# Designing a minibinder for a bacterial four-helix bundle

The target is a four-helix bundle protein from bacteria, possibly one domain of a longer chain. Its binding site spans the C-terminal helix, the N-terminus and a nearby turn between helices.

Target sequence: MSESIIGKKSFEFAICIVNFYKRFSSEKKEFILSRQILRSGTSIGANVREALNAQSKMDFIHKLSISQKECDETIYWLELLFATDYISKEEFENLRNQASEILKIIRSIIITTKNKTHNS

Starting binder, 92 residues: SLEEDFEVIDTLSASTLRHVLDIARQWLGYDRLYNKTMRNISEGRVSARNGLKLFVAMDRKIAADGDDNPNFSDEEVAEYIEKYDLAGPDDD

Every structure here is computed, and every verdict on binding comes from prediction, not measurement. Each candidate carries mutations in the binder and is compared with the baseline, the best design so far.

## Helix 2 and the preceding loop

Problem: What does Trp27Ile do in helix 2?

Solution: The modelled interaction gets weaker. Tryptophan covers target Ala54, Gln55, Ser56, Lys57, Phe60 and Thr113. Isoleucine keeps only Lys57, Phe60 and Thr113, suggesting it is too small for this patch. Binder Asp5 also loses its salt bridge to target Lys116.

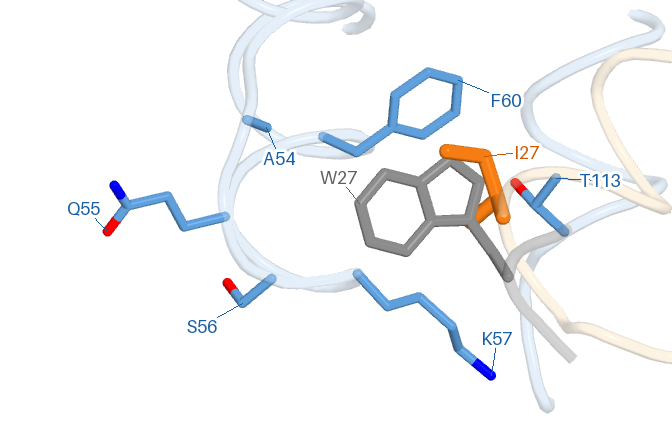
Trp27Ile (old side chain gray, new orange) beside target Ala54 to Lys57, Phe60 and Thr113 (blue). These views use one predicted model apiece and draw its polar contacts as dashes; the text goes by what most predictions agree on, which may be fewer bonds.

Problem: How does Trp27His compare?

Solution: It is predicted to bind more weakly. Histidine retains only target Phe60. Its small, polar ring probably cannot replace tryptophan's broad surface.

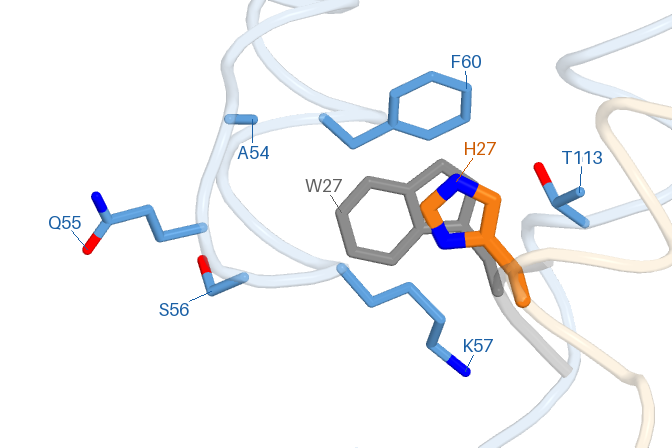
Trp27His with target Lys57, Phe60 and Thr113.

Problem: What follows from Leu12Tyr, in the loop?

Solution: Predicted binding is far weaker. Leucine rests against target Ile105 and Ser108, whereas the mutant has no reliable placement. Crowding by the ring is plausible but unconfirmed.

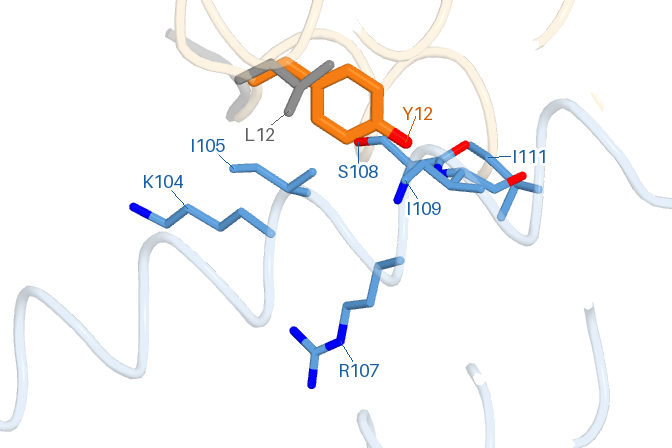
Leu12Tyr, overlaid on the earlier design's pose, with target Ile105 and Ser108.

## Helices 1 and 4

Problem: Does Phe55Tyr, in helix 4, alter binding?

Solution: The modelled interaction is about unchanged. Phenylalanine only grazes target Thr112. Tyrosine packs against it, but binder Val20 loses that same contact, so gains and losses may cancel.

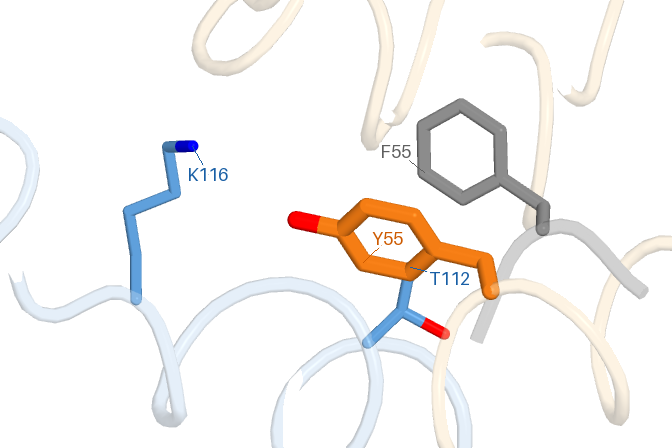
Phe55Tyr with target Thr112 and Lys116.

Problem: What about Thr11Tyr + Leu12Pro, at the end of helix 1?

Solution: The pair is predicted to bind far more weakly. Originally Thr11 meets target Lys104, and Leu12 meets target Ile105 and Ser108. Now no dependable binding arrangement emerges. Proline may distort the loop, but the mutations' effects cannot be separated.

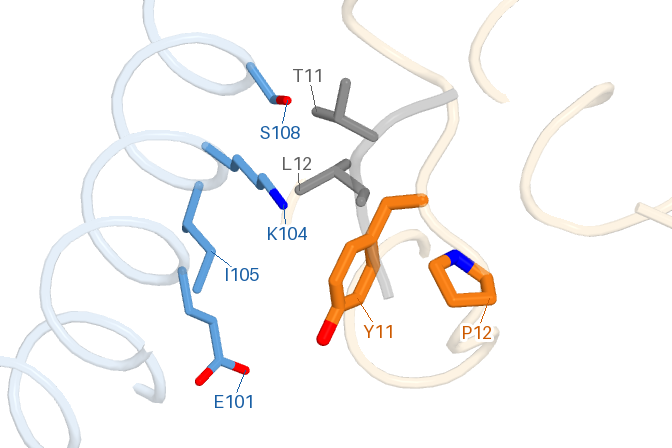
Thr11Tyr + Leu12Pro, overlaid on the earlier design's pose, with target Lys104, Ile105 and Ser108.

Problem: How does Asp5Tyr fare in helix 1?

Solution: The modelled interaction weakens. Aspartate contacts target Ile111 and forms a salt bridge with target Lys116. Tyrosine touches both but lacks the negative charge, while binder Arg60 now lies near the lysine. Poorer charge balance may be responsible.

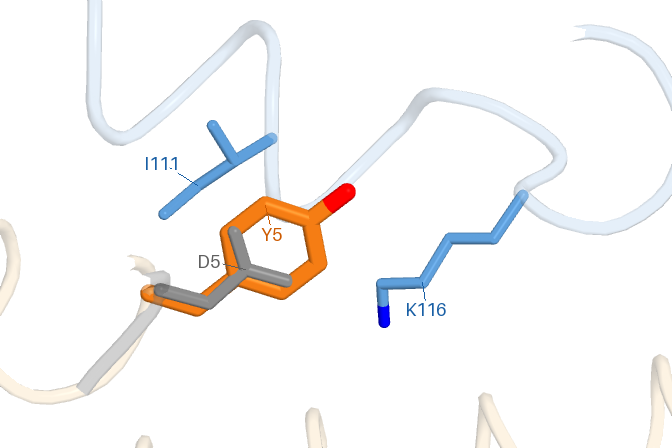
Asp5Tyr with target Ile111 and Lys116.

Problem: What is the effect of Ala63Val in helix 4?

Solution: The modelled interaction gets stronger. Alanine scarcely reaches target Lys116 and Thr117, while valine packs against both. Its extra methyl groups probably close a gap at the interface edge. This candidate becomes the baseline.

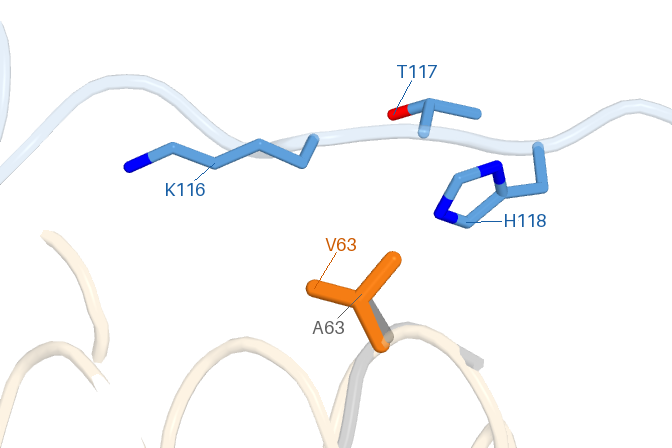
Ala63Val with target Lys116, Thr117 and His118.

## Helix 2 and neighbouring helices

Problem: With Val63 present, what does Trp27Ile do?

Solution: Predicted binding becomes far weaker. Position 27 gives up target Ala54 and Ser56, and binder Leu52 loses target Thr112. Again, isoleucine seems to cover too little.

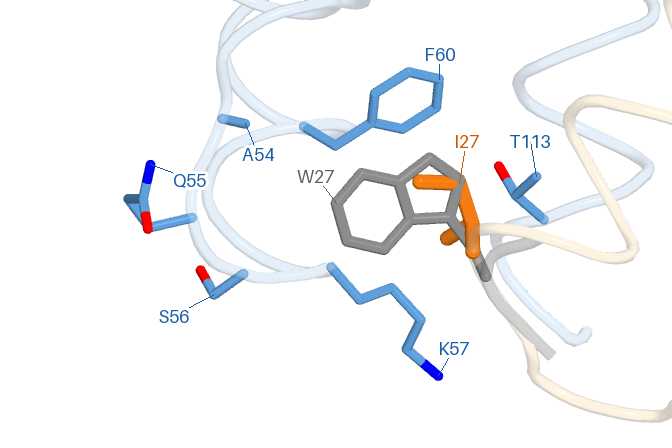
Trp27Ile with target Ala54 to Lys57, Phe60 and Thr113.

Problem: And Trp27Ile + Asp59Ser, spanning helices 2 and 4?

Solution: The modelled interaction stays about level with the baseline. Ile27 makes the same reduced contacts. Asp59 only brushes target Lys114, Asn115 and Lys116, and Ser59 only brushes target Thr112. Since Trp27Ile alone is so costly, serine appears to compensate, though its contacts do not show how. Neither mutation is kept.

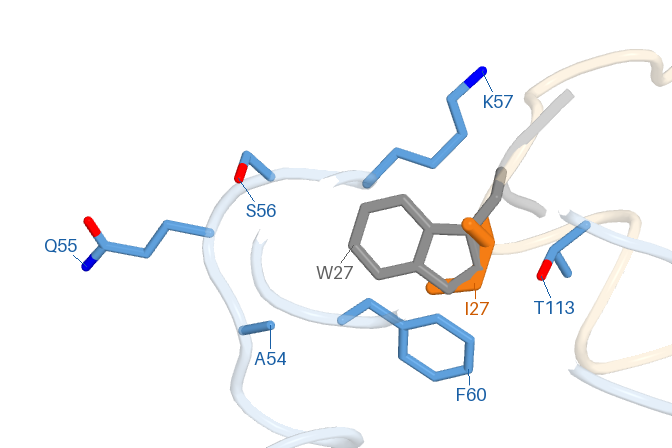
Trp27Ile with target Lys57, Phe60 and Thr113.

Problem: What happens with Val56Ser in helix 4?

Solution: The candidate is predicted to bind more weakly. Valine packs against target Thr112, whereas serine merely skims target Ile111. Losing nonpolar cover probably matters, and a new salt bridge from binder Asp31 to target Lys116 does not make up for it.

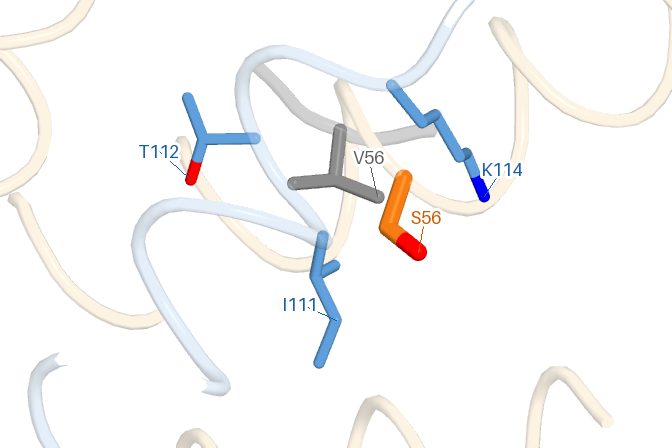
Val56Ser with target Ile111, Thr112 and Lys114.

Problem: Does Arg32Asn, in helix 3, matter?

Solution: Predicted binding holds about steady. Neither side chain consistently touches the target, which likely explains why removing the charge has little effect.

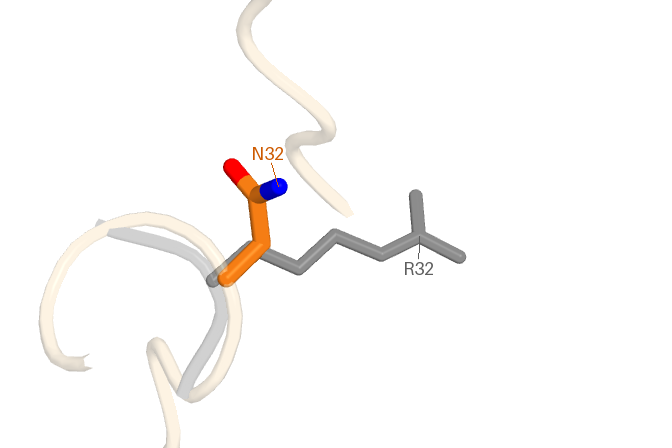
Arg32Asn, with no target residue near enough to draw.

Problem: How does Asp5Phe + Val56Asn perform?

Solution: The modelled interaction gets far weaker. Phe5 keeps target Ile111 and adds Ser108, while Asn56 stays on target Thr112 and hydrogen-bonds to it and Asn115. However, binder Val8 and Ile9 lose target Ile111, and binder Leu12 loses target Ser108. Disturbed packing along helix 1 may outweigh the new bonds, though neither mutation can be singled out.

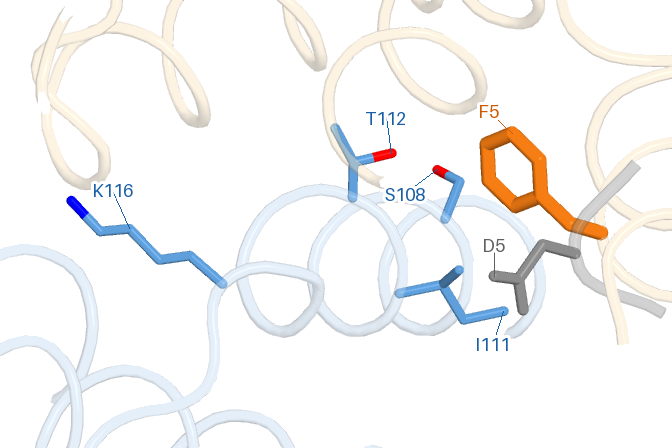
Asp5Phe with target Ser108, Ile111, Thr112 and Lys116.

## Faces of helices 2 and 4

Problem: What comes of Thr16Asn + His19Tyr in helix 2?

Solution: This candidate is predicted to bind more tightly. Asn16 contacts target Ile105, as threonine does. Tyr19 preserves histidine's packing on target Ile5 and Ile6 and its hydrogen bond to the Ile6 backbone. It also reaches target Ile105 and hydrogen-bonds to target Ser4. A larger ring with a hydroxyl plausibly suits this mixed surface, although this comparison cannot divide the credit. Both mutations join the baseline.

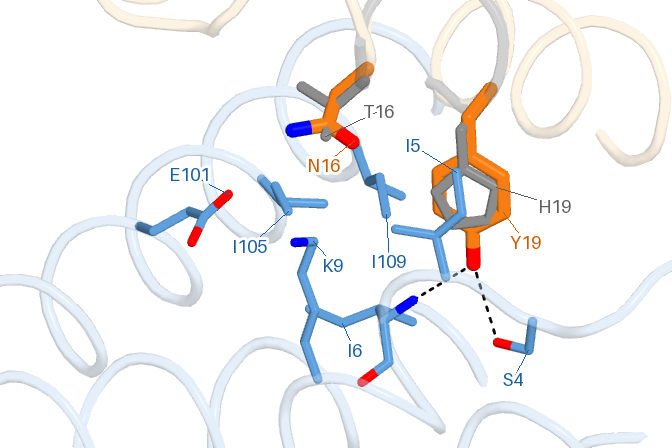
Thr16Asn + His19Tyr with target Ser4, Ile5, Ile6 and Ile105.

Problem: What does Leu28Tyr + Asp59Ser do?

Solution: Far weaker binding is predicted. Leu28, in helix 2, contacts target Thr113. Tyrosine adds target Thr112 and a hydrogen bond to the target's Lys114 backbone. Ser59 drops the salt bridge that Asp59 makes with target Lys116 in this baseline. The pair alone cannot reveal which change is costly.

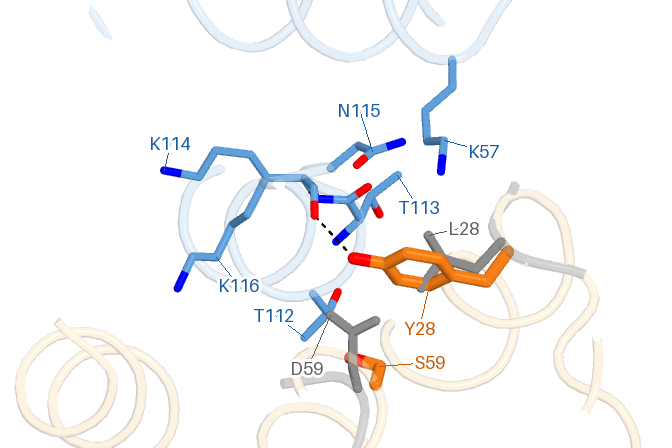
Leu28Tyr + Asp59Ser with target Thr112, Thr113, Lys114 and Lys116.

Problem: How does Asn16Ala affect binding?

Solution: The modelled interaction is essentially the same. Alanine still touches target Ile105, so asparagine's amide seems dispensable. This points to Tyr19 as the likelier source of the earlier gain. The baseline keeps Asn16.

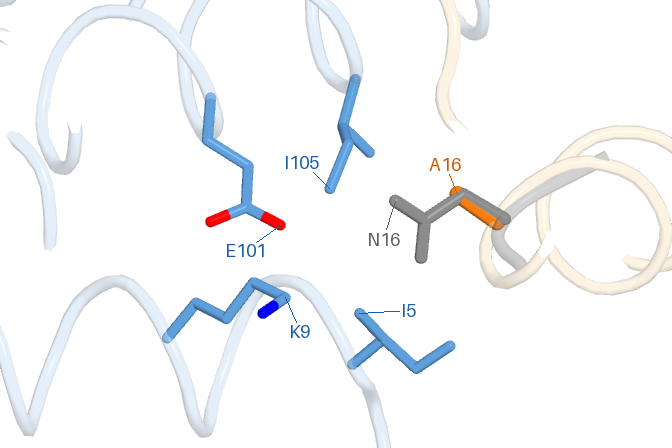
Asn16Ala with target Ile5, Lys9, Glu101 and Ile105.

Problem: What about Asp59Ser alone?

Solution: The modelled interaction strengthens. Ser59 has no lasting target contact, but binder Asp5 takes over the salt bridge to target Lys116. Removing a competing aspartate may let the lysine settle with a better partner. The result also implicates Leu28Tyr in the earlier pair's decline, despite its added contacts. Ser59 enters the baseline.

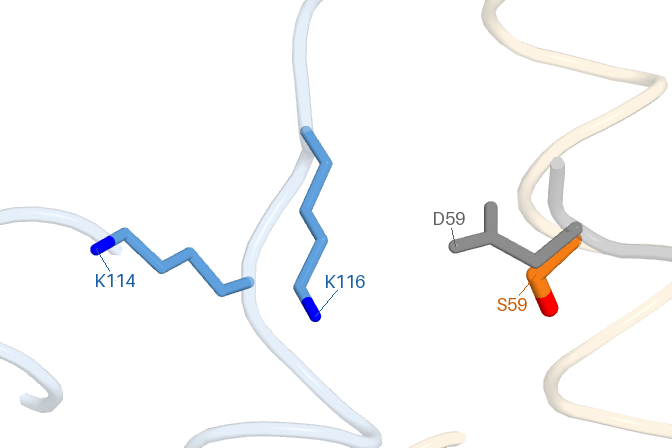
Asp59Ser with target Lys114 and Lys116.

Problem: What is the outcome of Trp27Phe?

Solution: It is predicted to bind far more weakly. Phenylalanine keeps target Phe60 but loses Ala54, Ser56, Lys57 and Thr113. Binder Ile23 also loses target Phe60, and binder Val20 and Leu52 lose target Thr112. Tryptophan's size, beyond its aromatic character, appears to steady this region.

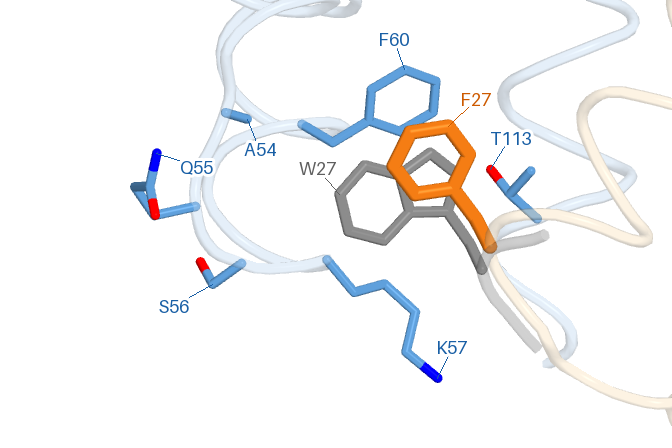
Trp27Phe with target Ala54 to Lys57, Phe60 and Thr113.

## Helix 3 and the C-terminal loops

Problem: What does Pro89Ala do in the binder's tail?

Solution: Predicted binding barely moves. Neither residue holds a target contact. Binder Arg60 gains a hydrogen bond to the target's Ile111 backbone, without evident benefit.

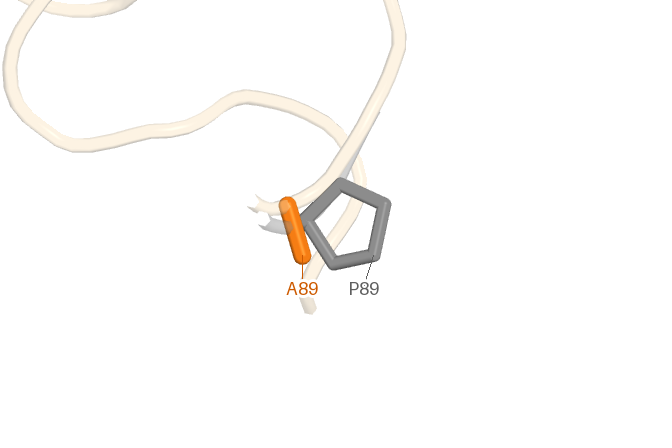
Pro89Ala, with no target residue near enough to draw.

Problem: How does Glu43Asp + Asn71Asp compare?

Solution: The modelled interaction is about as strong as before. These positions, in helix 3 and a loop, make no stable target contact before or after, which probably explains the indifference.

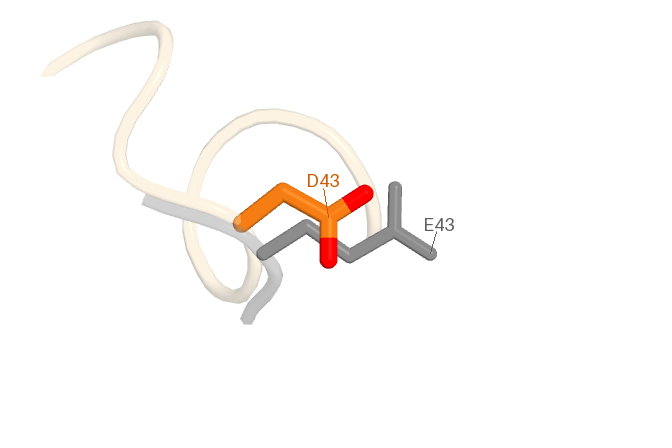
Glu43Asp, with no target residue near enough to draw.

## What the target wants

The best design carries Thr16Asn + His19Tyr + Asp59Ser + Ala63Val. It is predicted to bind far more tightly than the starting binder, with a confidently modelled interface.

Final sequence: SLEEDFEVIDTLSASNLRYVLDIARQWLGYDRLYNKTMRNISEGRVSARNGLKLFVAMSRKIVADGDDNPNFSDEEVAEYIEKYDLAGPDDD

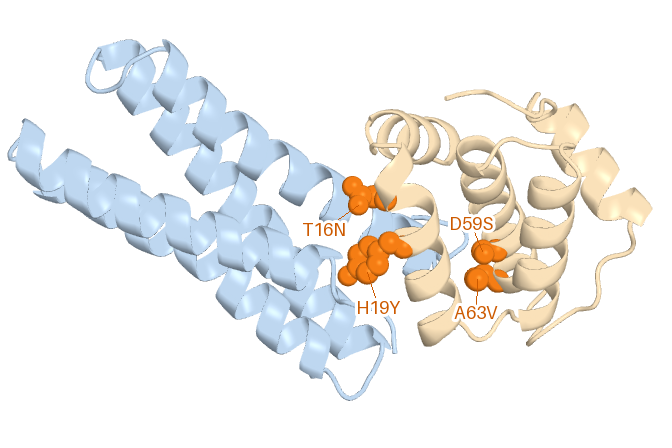
The final complex, with the target pale blue, the binder pale orange and side chains that differ from the start as orange spheres.

The predictions favor nonpolar packing along the target's C-terminal helix. Binder Val8, Ile9, Leu12, Val20, Ile23, Ala24, Leu28, Leu52 and Val56 supply it, though most are never mutated here. Binder Trp27 reaches across to the target's Ala54 to Phe60 patch, and Tyr19 links the target's N-terminus with its Ile105.

Near the target's tail, the predictions favor valine at binder position 63, which ends up against target Asn115. They also favor serine at binder position 59, with Asp5 pairing with target Lys116. Binder position 16 accepts asparagine or alanine, and the mutations tried away from the interface change little.

They disfavor smaller side chains at binder position 27, tyrosine at 5 or 12, serine at 56 and probably tyrosine at 28. An added hydrogen bond or salt bridge does not by itself promise tighter predicted binding, especially when existing packing is lost.